# Designing a minibinder for the rhizopine catabolism protein MocC

This site on MocC, a protein from Pseudomonadota, poses a mixed chemical problem. The edge of a β-strand offers backbone hydrogen bonds, while the surface around it combines aromatic, aliphatic and charged side chains. A binder has to replace the water around the polar groups and also fit the nonpolar ones. Nothing here was tested in a laboratory: all structures and binding outcomes are computed.

Target sequence: MAQRWASRINHVHCKDVRADVLADVKNRKTSFLDAVLSGVFTVPGDGCVDYPPIMRLLKAQDYHGWLVVEAEQDPAIAHPLTYARLGYNNLSRLARDAGLI

Starting binder, 92 residues: MDLADTEEVIEEVEAALERLERGEVDESSKGGGPFIGVEDQDPAFPYAIIPLAGPPPKNASPEQVREMKRVARRSLRKLRRYRRELRARLAQ

Co-folded model of the target and the binder:
Amino acid sequence: MAQRWASRINHVHCKDVRADVLADVKNRKTSFLDAVLSGVFTVPGDGCVDYPPIMRLLKAQDYHGWLVVEAEQDPAIAHPLTYARLGYNNLSRLARDAGLI
Amino acid sequence: MDLADTEEVIEEVEAALERLERGEVDESSKGGGPFIGVEDQDPAFPYAIIPLAGPPPKNASPEQVREMKRVARRSLRKLRRYRRELRARLAQ
């Protein structure tokens, strides 16, 4: 059952968060937009999300779909091309280390 | 993104699409996927990086390759529109 669910998923959106900013956002109970502007969200590998176990799970499920770099960021403080390349390079390394690609 | 960045990404996606059309594959891959892409973060910033991971895995299905081409073509249309808009603003 779970194996068929995994094979029906075509896109996994990979995001990351900065732990120190997240703690501050939670303490202040800020809005989602204010959280984005504070820089809490980032690309995979640039934050605190523990990706190696996630990649191993995808490997165990024989995942063949897309891994998509995504981050809700303010382009005024997070240059889009720079972060796109960072997330792509990090996600590629994480997937390769787990034998997924 | 400025015009130079946009031109660079256009060239990268054009090269990637050309490799896909030639049937180039990543011989070092385990095969069959997954594929890595970047989703646009801004409605004005086109989905730009497919497949900047290099060629598809050697065992990618014909359907997966068609999807990669489709996404690359869509990205190019968005990037070229964005480039036209940037050029028009600079001409003002």

At the start, binder residues F35, G37 and E39 pair with the target's backbone at G65, L67 and V69. Between them, I36 and V38 reach toward the target helix bearing Y88. The binder's first helix meets target L81 and forms salt bridges from E8 and E12 to target R85.

Every edit is to the binder. Each design is compared with the reference, the best design so far, and its edits are kept only if it becomes the new reference.

1. Do D5E, P34W and D42N together help or hurt? Neither, by prediction, so the reference stands. In the binder's first helix, E5 keeps the contact with target L81 but loses the hydrogen bond to H79. In the loop before the strand, W34 still meets target L100 and I101 but leaves Y63, H64 and L67, while loop residue N42 makes no lasting contact. The binder's second helix gains packing against target I9 and W66, which may offset the losses.

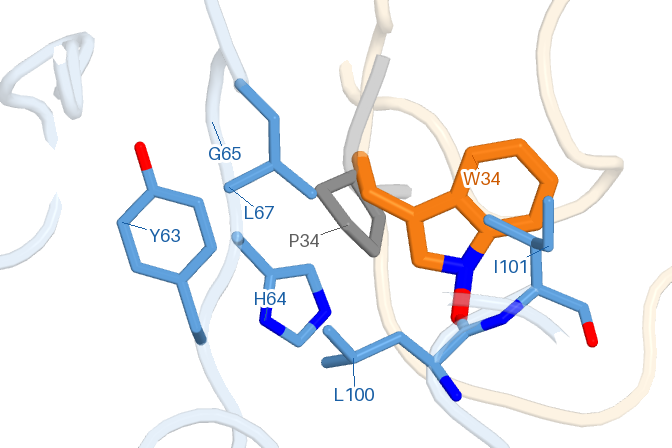
P34W beside target Y63, H64, G65, L67, L100 and I101, with the old side chain gray, the new one orange and target residues blue. Dashes in these pictures mark polar contacts in a single prediction; some don't hold up in repeat predictions, and the text doesn't count them.

2. Are P34Y, F35T and I36Y harmful or helpful to the complex? Very harmful in the prediction, which no longer places the binder with confidence. The original residues cover target L67, W66 and Y88 and anchor one end of the strand pairing. Two tyrosines may crowd this stretch while threonine covers less of W66, but without a reliable structure no single edit can be blamed.

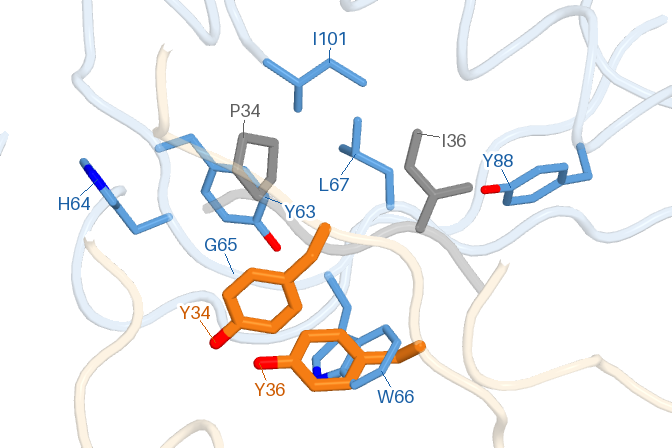
P34Y and I36Y, laid onto the earlier design's pose, with target Y63, H64, G65, W66, L67, Y88 and I101.

3. True or false: E39M with A53D makes a weaker binder? False; predicted binding barely shifts. On the strand, M39 keeps its backbone pairing with target V69 and packs against H13, V68 and E70. It removes a negative charge near E70 but gives up a hydrogen bond to H13, plausibly an even trade. Loop residue D53 retains the backbone hydrogen bond to target Y88 without alanine's packing.

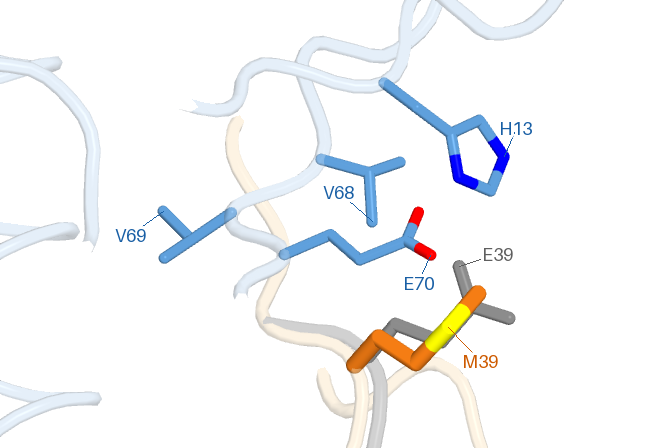
E39M with target H13, V68, V69 and E70.

4. Is binding gained or reduced with F35L? Gained, by a large predicted margin, and this design becomes the reference. Like phenylalanine, leucine pairs with the backbone of target G65 and L67 and lies against W66. The differences appear around it: binder G33 gains a backbone hydrogen bond to target H64 as P34 leaves that residue, and binder E67 packs on target I9 and hydrogen-bonds to W66. The smaller nonpolar side chain probably lets its neighbors settle more favorably.

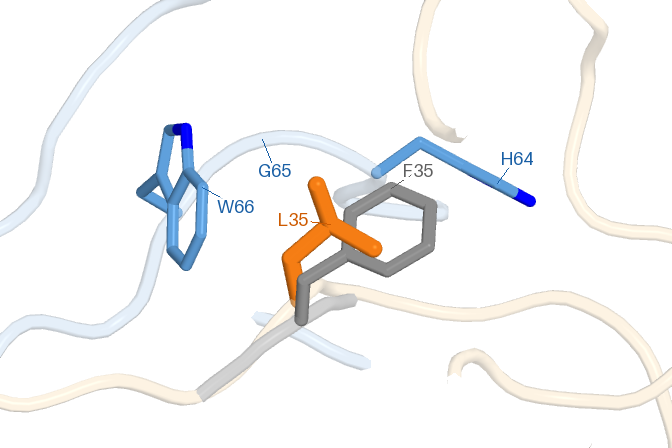
F35L with target H64, G65 and W66.

5. Would E63F count as an affinity-maturing edit? No, predicted affinity stays flat. In the binder's second helix, glutamate only grazes target I9, whereas phenylalanine packs against both S7 and I9. The added contact may be too peripheral to matter.

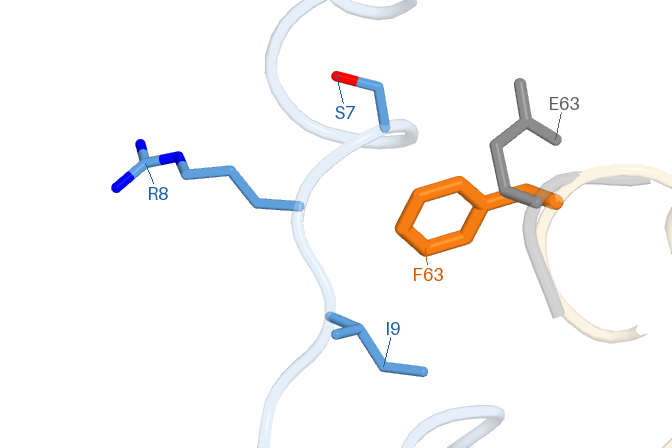
E63F with target S7, R8 and I9.

6. Do E8R, G33L and F45Y help or hurt? They hurt predicted binding badly. R8 breaks a salt bridge from the first helix to target R85. In the loop, L33 loses glycine's backbone hydrogen bond to target H64, perhaps because leucine cannot adopt the same bend. Loop position 45 stays clear of the target, and packing is lost from binder I36 to target L67 and from binder E67 to target I9. This design cannot separate the causes.

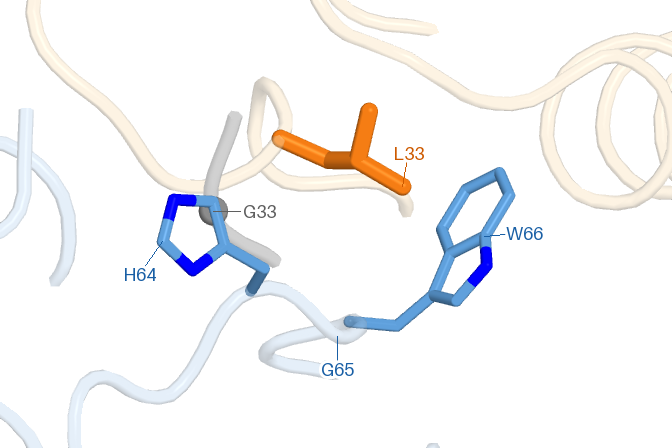
G33L near target H64, G65 and W66, with the old binder laid onto the new pose.

7. Are G37I, D42R and V71Y harmful or helpful? Harmful, the model predicts. I37 preserves the strand pairing and adds packing on target W66 and V68, while loop residue 42 only brushes the target either way. In the second helix, Y71 loses valine's contact with target W66, and E67 leaves target I9. Extra bulk around W66 may displace this helix, a cost that new contact between binder F45 and target P75 does not repay.

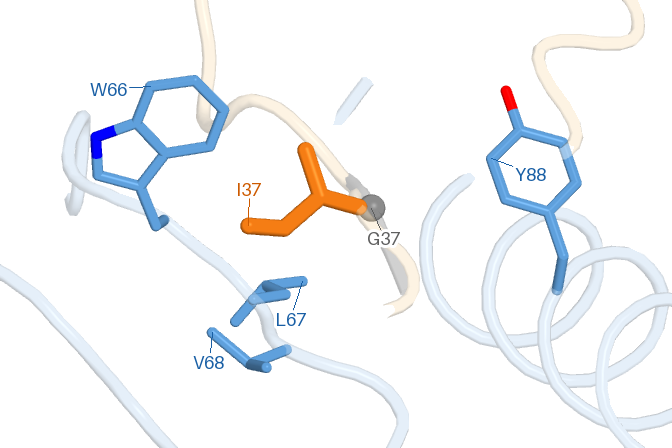
G37I with target W66, L67, V68 and Y88.

8. True or false: P34K makes a weaker binder? True; it is predicted to be much weaker. Proline nestles among target Y63, L67, L100 and I101, whereas lysine merely skims H64, G65 and W66. The binder shifts, losing G33's hydrogen bond to target H64 and E67's packing on target I9. This patch seems to need nonpolar cover, which tryptophan partly supplies in design 1 and a charged, flexible chain does not.

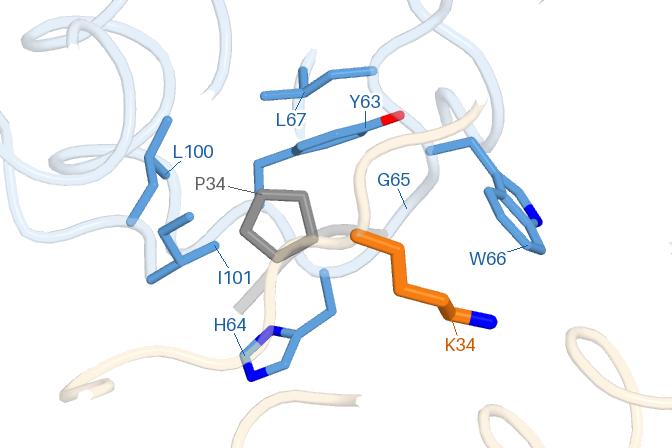
P34K with target Y63, H64, G65, W66, L67, L100 and I101.

9. Is binding gained or reduced with L35F, F45Y and P55A? Sharply reduced, according to the prediction. F35 keeps the strand pairing and the contact with target W66. In the loops, Y45 just reaches target Q73 and P80, and position 55 remains out of contact. These contacts explain little, but the reversal of design 4 makes L35F the likeliest cause.

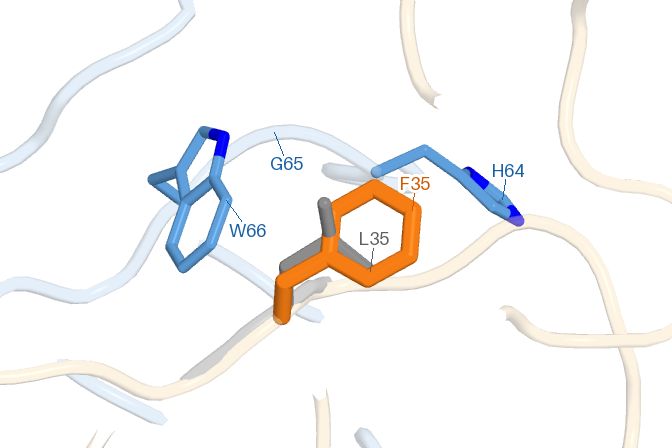
L35F with target H64, G65 and W66.

10. Would D40I with Q41V mature affinity? Yes, predicted affinity rises, and both edits enter the reference. In the loop after the strand, D40 has no steady contact and Q41 barely reaches target E70. Now I40 lightly touches target P80, L81 and A84, V41 packs on A71, and binder P43 gains contact with target P75. Nonpolar side chains appear to suit this largely nonpolar surface, even though binder E39 sits near the like charge of target E70.

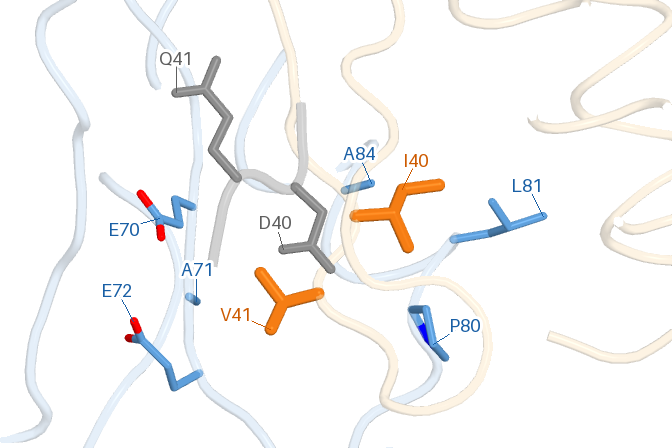
Q41V and D40I near target E70, A71, E72, P80, L81 and A84, with the old binder laid onto the new pose.

11. Does G33Y help or hurt? It hurts greatly in the model. Tyrosine packs on target I101, but the loop's backbone hydrogen bond to target H64 disappears. Leucine loses the same bond in design 6, which suggests that the loop depends on glycine's small size or backbone freedom.

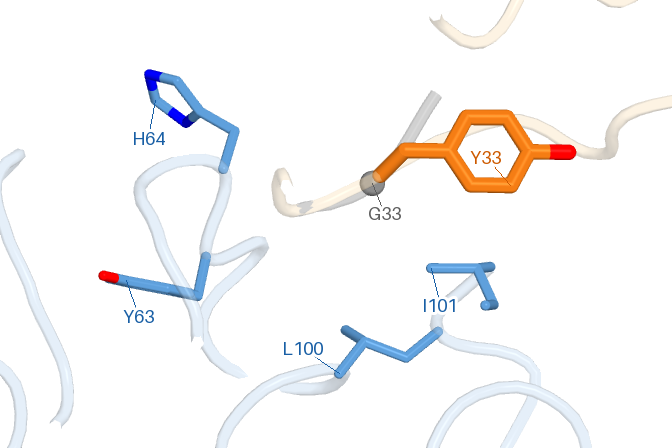
G33Y with target Y63, H64, L100 and I101.

12. Are I36V and I40T harmful or helpful? Harmful to the predicted complex. On the strand, V36 keeps target Y88 and exchanges S92 for L67 and L91. T40 leaves target P80, L81 and A84 to graze E70, and binder V41 loses its packing on target A71. Undoing the loop's nonpolar contacts is a plausible cause, although the shorter side chain at 36 may contribute.

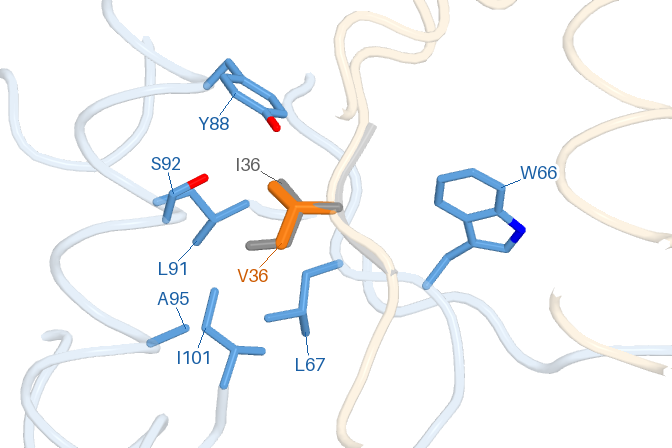
I36V with target W66, L67, Y88, L91, S92, A95 and I101.

13. True or false: L35F alone makes a weaker binder? True, and the predicted loss is large. Phenylalanine retains the strand pairing and contact with target W66, and even adds I9 and G65, while binder K30 loses target I101. With design 4, this isolates a preference for leucine over phenylalanine. The ring touches more of the target yet presumably fits less well.

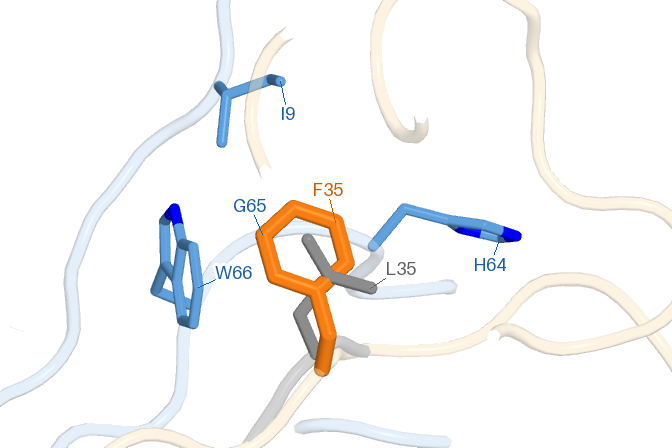
L35F with target I9, H64, G65 and W66.

14. Is binding gained or reduced with G32H and P34W? Reduced, by prediction. H32 packs on target K59 and H64, where glycine makes only glancing contact, and W34 keeps target L67, L100 and I101 but loses Y63. G33's hydrogen bond to target H64 goes, as does binder P43's contact with target P75. Design 1 tolerates W34 in a different setting, so the cost may come from H32 or from reshaping a loop that now holds the G33 bond.

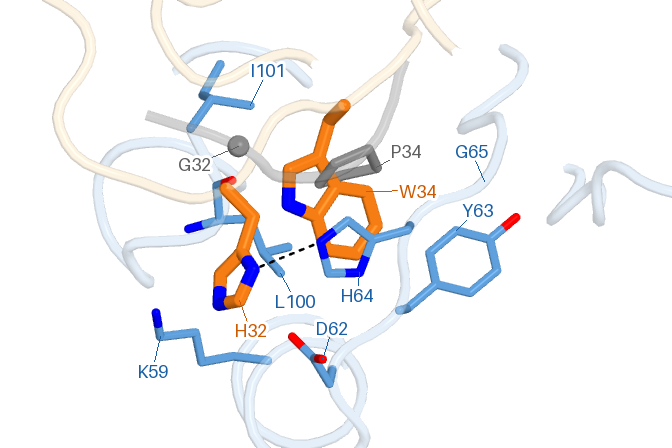
P34W and G32H with target K59, D62, Y63, H64, G65, L100 and I101.

15. Would K30Q, L35Q and L52V mature affinity? No, they erode predicted affinity. In the loops, Q30 gains a hydrogen bond to the backbone of target L100, and V52 packs on target Y88 where leucine only brushes A84. Q35 keeps leucine's contacts but sets a polar amide against target W66. That mismatch is a reasonable suspect, though it is not isolated here.

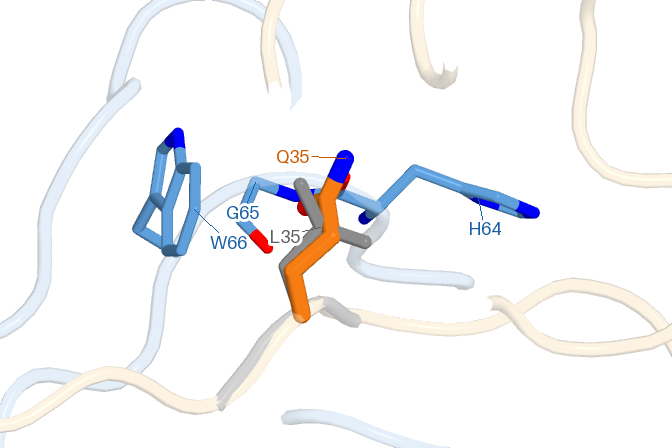
L35Q with target H64, G65 and W66.

16. Do E18A, A48D and P55L help or hurt? They help predicted binding, and all three join the reference. Position 18 lies in the first helix and the others in loops, and none holds a steady target contact before or after. Contacts therefore do not explain the gain, which might arise within the binder's own fold.

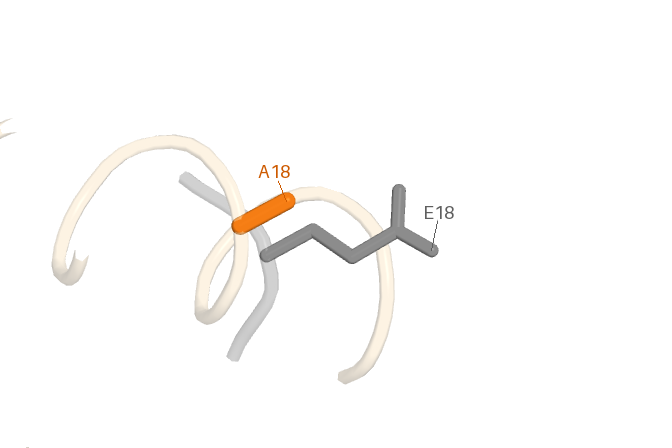
E18A, with no target residue close enough to be drawn.

17. Are E8R and K30R harmful or helpful? Neither; the predicted effect is roughly neutral and the reference stands. R8 again forfeits the salt bridge to target R85. In the loop, R30 turns a light touch into packing on target G99 and I101 and hydrogen-bonds to the G99 backbone. Either the effects cancel or this salt bridge matters little.

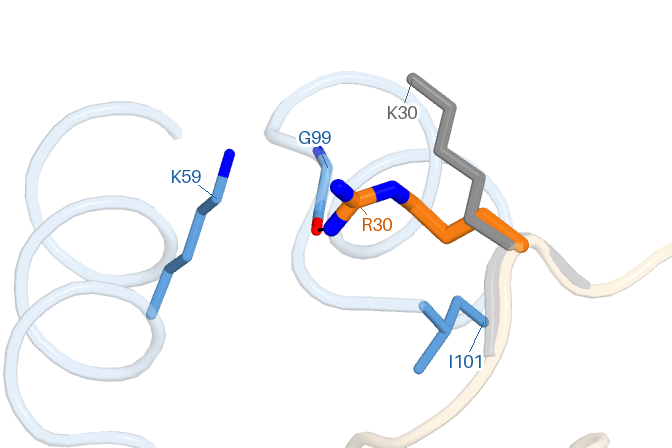
K30R with target K59, G99 and I101.

The best overall is design 16, which carries E18A, F35L, D40I, Q41V, A48D and P55L. Its interface is confidently modelled, and it is predicted to bind far better than the starting binder.

Final sequence: MDLADTEEVIEEVEAALARLERGEVDESSKGGGPLIGVEIVDPAFPYDIIPLAGLPPKNASPEQVREMKRVARRSLRKLRRYRRELRARLAQ

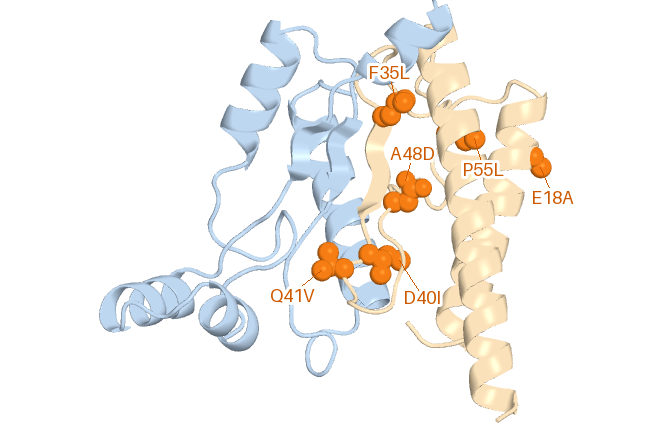
The whole final complex, with the target pale blue, the binder pale orange and side chains that differ from the start as orange spheres.

## What this target wants from a binder

The predictions favor a strand whose positions 35, 37 and 39 pair with target G65, L67 and V69. The clearest side-chain preferences lie at its start: glycine at 33 for the backbone bond to target H64, proline at 34 against the nonpolar patch of target Y63, L67, L100 and I101, and leucine at 35 against target W66. They disfavor bulk at 33, lysine at 34 and phenylalanine at 35.

On weaker evidence, from grouped edits, they favor branched nonpolar residues at 40 and 41, isoleucine at 36 against target Y88, and small side chains at 37 and 71 near target W66. The best design also keeps V38 against target Y88, E67 against target I9 and W66, and acidic residues facing target R85, although these are not tested singly. Above all, the predictions discourage adding bulk for extra contact when it disturbs the loop's hydrogen bond or the packing around target W66.